User: The target is a cupin type-2 domain-containing protein from an unclassified Pedobacter, possibly just one domain of it. The binder is a 92-residue minibinder.

Target sequence: MNSFWLFNSKLEIIGDLERTGTAFDIVEGIFPPGTQSPVHIHSQYSETIYVVEGNLTVYIPGESKELKAGDTYFIPTNVPHCLINPSTDASCKALAVASTNGFSKLIRAVGLPVVEGEDSPAGQHDMALAMQIMAEVGDSIIAPPGSRP

Starting binder: MKLTKEEIEKVKKKLKFAHEQKKLLEAWLNAAETGDYEGAKAATGLEEVELPSEEEFKKWAKENIKNFEEGIEGLKEVEKKLKKKLEEAAKQ

Computed backbone of the complex, before any changes:
């Protein structure tokens, strides 16, 4: 199983330790219109974003960057950030390359398997487990969705 | 015994991290309830944070504090079980 719903986003683990034997992650995400992540920090891995289709805005302290298809953005370890799909009517498809398997570990533990022909099962994540895995991989939430660092 | 001690240390690190995360969420909730955001900004290191509506923020903070409390309880149970394993190994 390599395709998951995590909250409102559809994620496919293209590569990680389990699927491809790699110590880094490649994850494809489909982000619905208006998706806003919380402001968060990855203390154990960096993240490189490549936009495949649509638009994505990245915020870090003192900077915002609008990404379109073909654009990339590097988020260093320990840098607060949030990701926003600014569109009101179009999804964004992007790749995330994470420098460890921290992201895929969260996805596999907390993500809900994609079932063909079914939409995201809203409000069904095990949030206590999510917290435990976040603590394990060093991910922290600094401010709620809708916030800007 | 060495392996179990390493597992206990990993759980302790997770507990410390989870408590720190809960403390941050509580600082934000207190800021929303009192209107004084300086403490939350200092705790997070984010000097110019734009927040969503106060109502949405309070709901989100309360839900996440509860989630972290449940996760902390779960980690404490794991620590308790590992400590029992260590005690049993020391008797042999």
């Amino acid at each position: 199983m390599n395709s998951f719903w995590l909250f409102n986003s559809k994620l496919e683990i293209i590569g990680d330790l389990e699927r491809t034997g790699t110590a880094f992650d490649i994850v494809e995400g489909i982000f619905p219109p208006g998706t806003q992540s919380p402001v968060h920090i990855h203390s154990q891995y960096s993240e490189t974003i490549y936009v495949v289709e649509g638009n994505l805005t990245v915020y870090i302290p003192g900077e915002s960057k609008e990404l379109k298809a073909g654009d990339t953005y590097f988020i260093p370890t320990n840098v607060p950030h949030c990701l926003i799909n600014p569109s009101t009517d179009a999804s964004c498809k992007a790749l995330a390359v994470a420098s460890t398997n921290g992201f895929s570990k969260l996805i596999r533990a907390v993500g809900l398997p994609v079932v063909e022909g079914e939409d995201s099962p809203a409000g069904q994540h095990d949030m206590a487990l999510a917290m435990q895995i976040m603590a394990e991989v060093g991910d922290s939430i600094i401010a709620p969705p809708g916030s800007r660092p | 015994m060495k392996l179990t001690k390493e597992e206990i240390e990993k759980v302790k690190k997770k507990l410390k991290f989870a408590h720190e995360q809960k403390k941050l969420l509580e600082a934000w909730l207190n800021a929303a309830e009192t209107g004084d955001y300086e403490g939350a900004k200092a705790a997070t290191g984010l000097e110019e944070v734009e927040l969503p509506s106060e109502e949405e923020f309070k709901k989100w903070a309360k839900e996440n504090i509860k989630n972290f409390e449940e996760g902390i309880e779960g980690l404490k149970e794991v620590e308790k079980k590992l400590k029992k394993k260590l005690e049993e190994a020391a008797k042999q």

Where is the site?

Advisor: Mostly near the target's C-terminus: a helix bearing M131, A135 and E136, a strand through S140, I141 and I142, and a proline-rich tail from P144 to P149. Every structure and effect on binding here is computed from predicted complexes, not measured.

User: What do the binder mutations E48W and W60L do? Loop residue E48 grazes target R148, while W60, in helix 3, lies against target I141, A143, P144 and P145.

Advisor: This variant scores below the starting design, which remains the parent sequence, and has no reliable pose. Leucine may cover the prolines less well than tryptophan, though E48W could also be responsible.

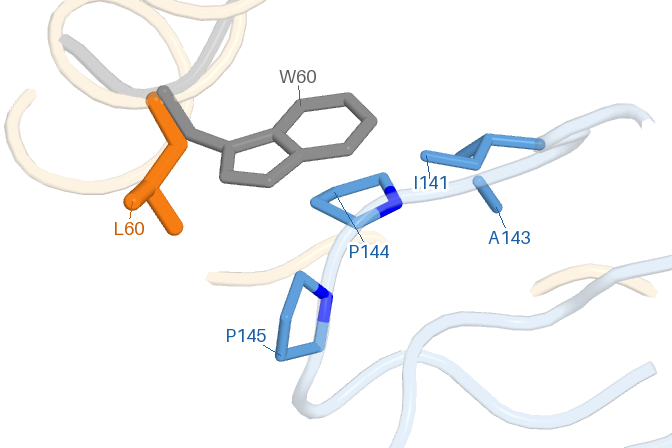
W60L beside target I141, A143, P144 and P145, with the old side chain gray, the new one orange and target residues blue. Only one of the repeated predictions is pictured each time, with dashes for its possible hydrogen bonds; the description keeps to bonds found in a majority of the models.

User: And F17N with L75Y? F17, in helix 1, covers target A135, G138, D139 and S140; L75, in helix 3, meets target Q132.

Advisor: The pair scores below the parent sequence and is dropped. Its placement is uncertain. Tyrosine might crowd the target helix, but the two effects can't be separated.

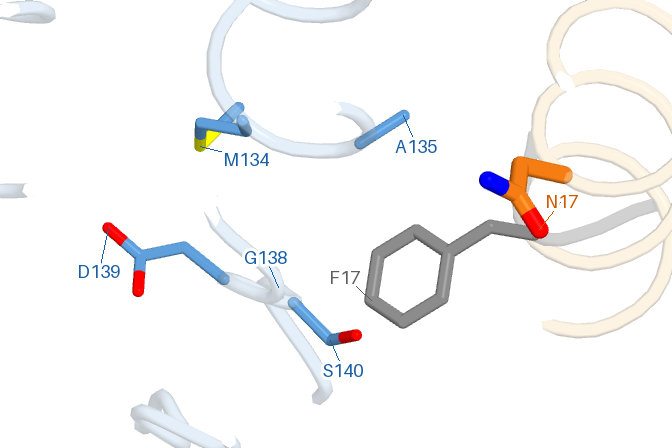
F17N near target A135, G138, D139 and S140.

User: What if F17L comes with P52Y? F17 covers that same patch, and loop residue P52 rests against target P144 and G146.

Advisor: The score falls below the parent's, with no dependable docking, so neither is kept. Tyrosine may be too bulky beside the tail, although F17L could contribute.

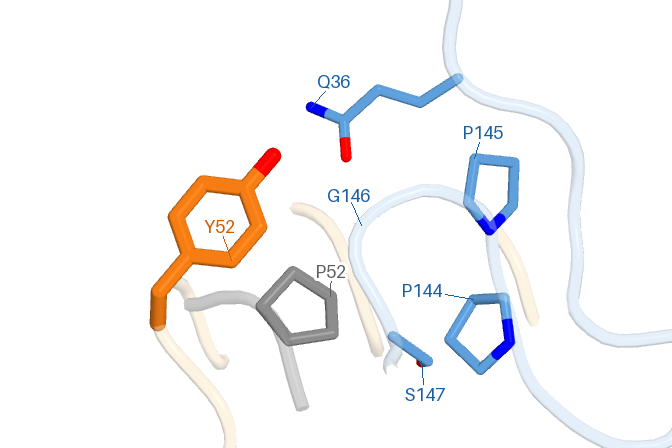
P52Y beside target P144, P145, G146 and S147.

User: How about L51V and E70Q? L51, in the loop, brushes target P144 and S147; E70, in helix 3, just reaches target A128.

Advisor: They score about level with the parent sequence, which stays. Both original contacts are marginal, perhaps leaving little to lose, but the pose is too uncertain to interpret.

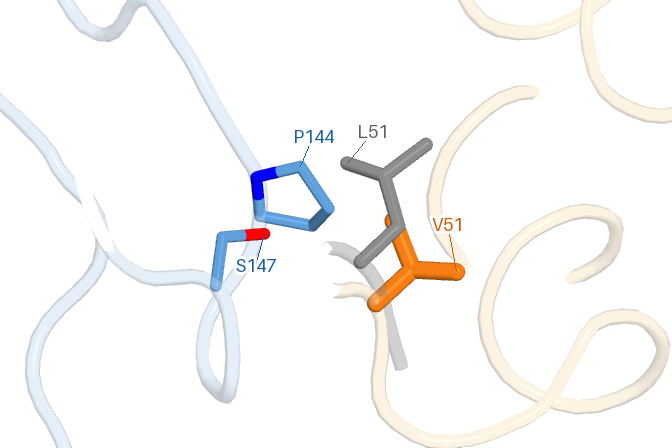
L51V near target P144 and S147.

User: What about F17E with E20R, both in helix 1? F17 spans the target's A135-to-S140 patch, while E20 has no consistent partner.

Advisor: This variant scores far above the parent sequence and replaces it. E17 keeps only the contact with target A135, and R20 hydrogen-bonds to target S140. Binder Q21 trades its backbone hydrogen bond from target I141 to D139, and the backbone of binder G71 bonds to target Q132. Polar partners plausibly suit this exposed edge, though neither mutation is isolated.

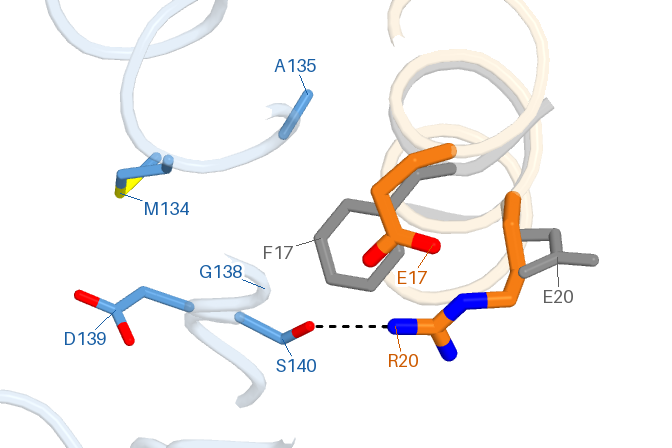
F17E and E20R with target A135, G138, D139 and S140.

User: And E50R with L75K? Loop residue E50 lies against target R148, sharing a backbone-to-backbone hydrogen bond, and L75 touches target Q132.

Advisor: Together they score far below the parent sequence and are discarded. No trustworthy pose emerges. R50 might repel the target's arginine, and lysine may suit helix 3's face less well than leucine.

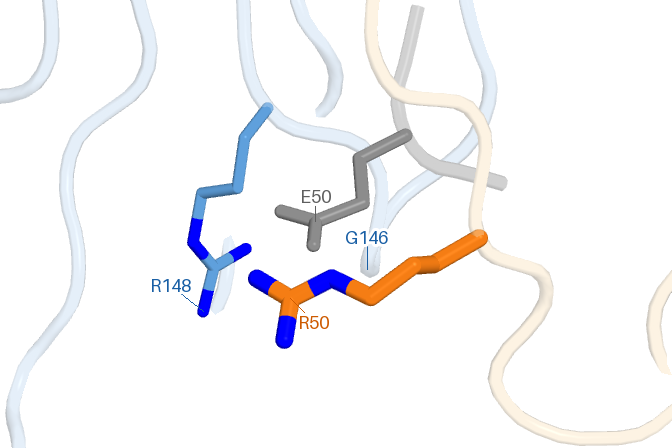
E50R near target G146 and R148.

User: What happens with K14N and V78F? K14, in helix 1, forms a salt bridge with target E136; V78, in helix 3, makes no lasting target contact.

Advisor: The result scores far above the parent sequence, so both carry forward. N14 still touches target E136, and binder K10 takes over the salt bridge, while also nearing the like-charged target K105. F78 has no steady partner here, so the contacts don't explain a gain this large.

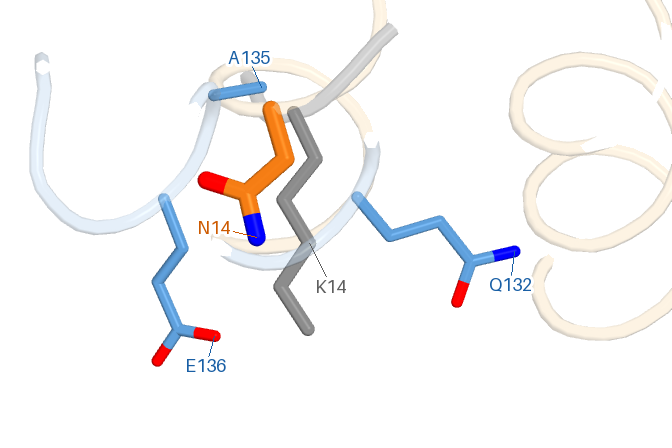
K14N near target Q132, A135 and E136.

User: And L51Y alone? L51 now skims target A143 and S147.

Advisor: It scores about the same and isn't kept. Y51 settles against target A143, but binder E50 no longer rests on target R148, nor binder P52 on target P144. The changes may cancel out.

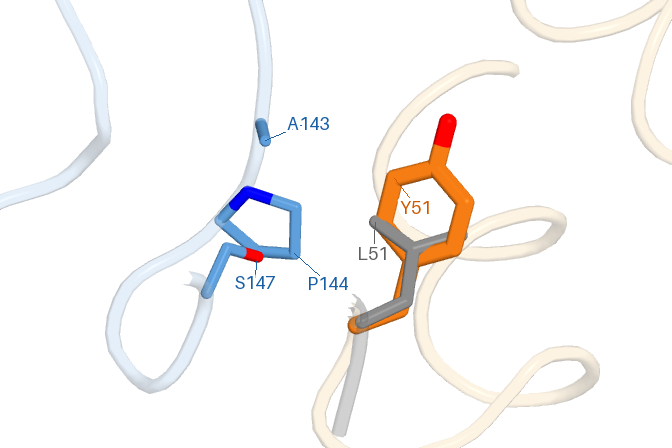
L51Y beside target A143, P144 and S147.

User: What does A18E do? A18, in helix 1, lightly touches target A135.

Advisor: That scores below the parent sequence, so alanine stays. E18 reaches target M131 and Q132, but pressing a carboxylate against methionine probably sheds water without supplying a charged partner.

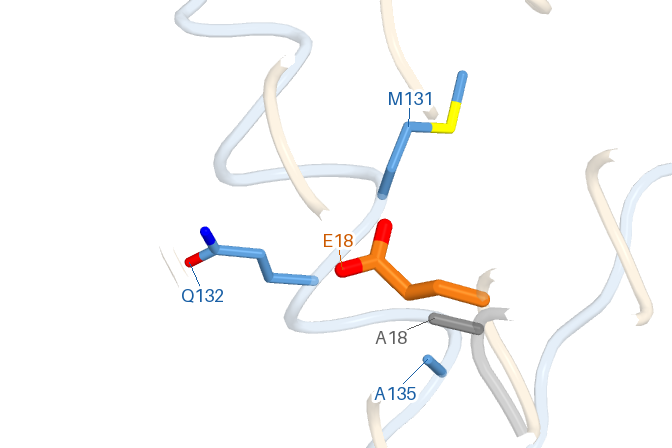
A18E near target M131, Q132 and A135.

User: Consider Q21L, L25F and F68E. In helix 1, Q21 hydrogen-bonds to target S140 and the D139 backbone, and L25 grazes target I141 and I142. F68, in helix 3, contacts target M131.

Advisor: The trio scores far below the parent sequence and is set aside, with no credible pose. Leucine cannot make glutamine's side-chain hydrogen bonds, and glutamate puts charge beside the target's methionine. Either could hurt, as could the bulkier F25.

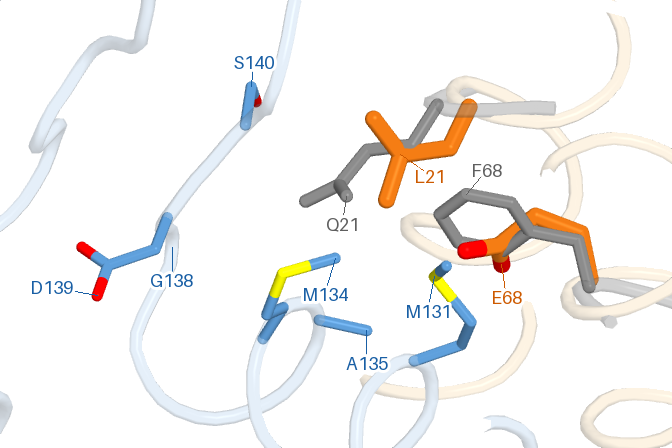
Q21L and F68E with target M131, A135, D139 and S140.

User: How does N67D fare? N67, in helix 3, touches target M127 and M131.

Advisor: It scores above the parent sequence and takes its place. D67 retains only target M127, while binder Q21 and L25 gain target M131 and binder L24 gains target I142. Binder K10 loses both its salt bridge and its proximity to target K105. The benefit may come from helix 1 settling onto hydrophobic surface.

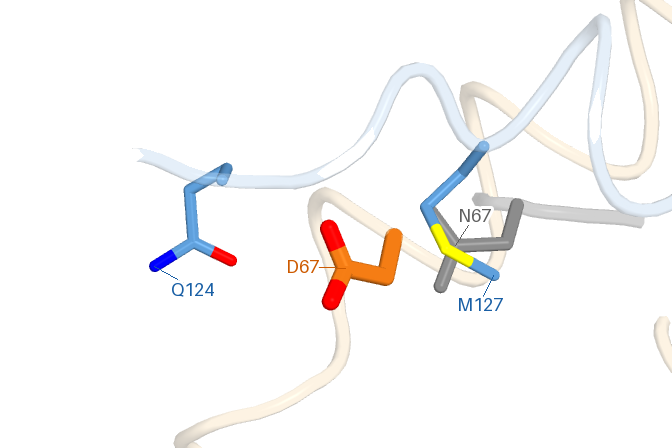
N67D near target Q124 and M127.

User: What about P52I? P52 lies along target P144, G146 and S147.

Advisor: The score is essentially unchanged, so proline stays. I52 keeps target P144 and G146 and makes a backbone hydrogen bond to target S147. A moderately sized nonpolar residue seems sufficient here.

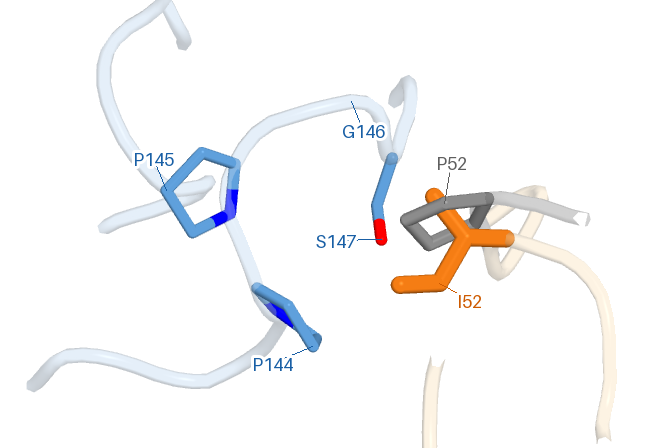
P52I beside target P144, P145, G146 and S147.

User: And N14K, E26K and G45S together? N14 only brushes target A135 and E136. Neither E26, in helix 1, nor G45, in helix 2, regularly meets the target.

Advisor: This variant scores above the parent sequence, and all three are adopted. K14 forms a salt bridge with target E136 and hydrogen-bonds to its backbone; K26 and S45 have no steady partners. Binder E17 bonds to target S43, Q21 returns to the target's I141 backbone, and R20 loses target S140. The restored salt bridge may help, but lysine's earlier removal also accompanied a gain, so its value is uncertain.

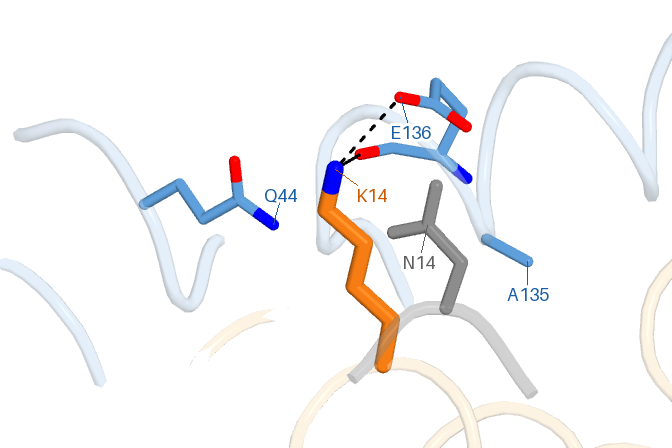
N14K near target Q44, A135 and E136.

User: What of F57Y, E70D and F78Y, all in helix 3? F57 meets target P144, and F78 now covers target A135 and E136. E70 touches target M127 and A128, bonds to the M127 backbone and sits near the like-charged target D126.

Advisor: They score on a par with the parent sequence, which is retained. Both tyrosines preserve the ring contacts, and Y78 hydrogen-bonds to target E136, while K14 loses its bond to that residue's backbone. The shorter D70 only touches target M127. Gains and losses probably balance.

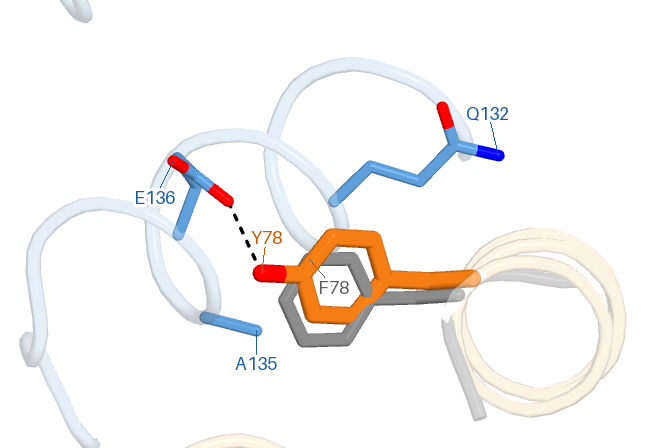
F78Y beside target Q132, A135 and E136.

User: And R20L with E48N? R20 now just reaches target I41 and I142, and E48 skims target P149.

Advisor: This pair scores about even with the parent sequence and isn't adopted. L20 has no stable contact, and N48 merely grazes target R148 and P149. Both positions appear peripheral in this pose.

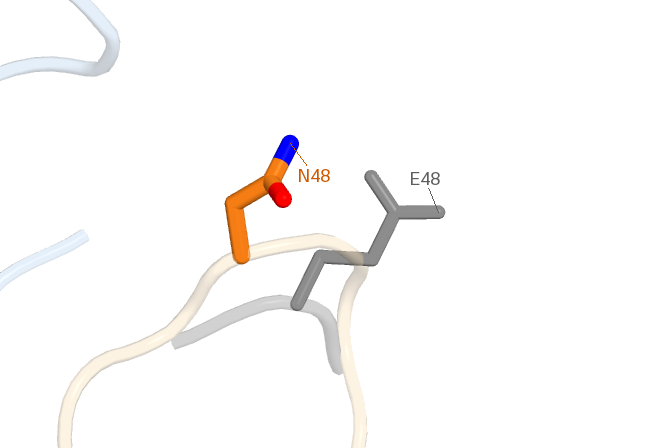
A close-up of E48N, with no target residue near enough to be drawn.

User: Which design is best overall?

Advisor: The one carrying F17E, E20R, E26K, G45S, N67D and V78F, with K14 restored. It scores far above the start, and its predicted interface is confident.

Final binder: MKLTKEEIEKVKKKLKEAHRQKKLLKAWLNAAETGDYEGAKAATSLEEVELPSEEEFKKWAKENIKDFEEGIEGLKEFEKKLKKKLEEAAKQ

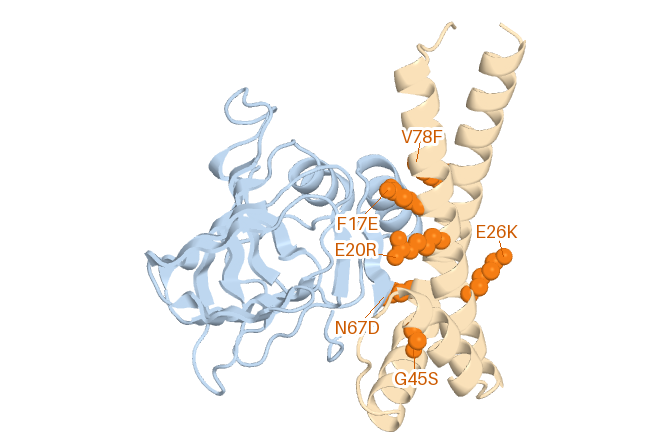
The whole final complex, with the target pale blue, the binder pale orange and side chains that differ from the start as orange spheres.

User: So what does this target want from a binder?

Advisor: The predictions favor nonpolar coverage with polar edges. Binder L24, W28 and V49 cover the target's I141-to-A143 strand, aromatic F57 and W60 meet its proline-rich tail, and L25, L75 and F78 line its helix. A compact nonpolar residue suits binder position 52.

For polar contacts, they favor Q21 bonding to the target's strand backbone, E17 near target S43, a lysine near target E136, and E50 pairing backbones with target R148. Aspartate at binder position 67 is the only gain isolated by a single mutation.

They disfavor glutamate at binder position 18. More tentatively, since these changes come in combinations, avoid shrinking W60, removing Q21's amide, putting charge at 68 or 75, placing tyrosine at 52 or 75, or setting an arginine opposite target R148.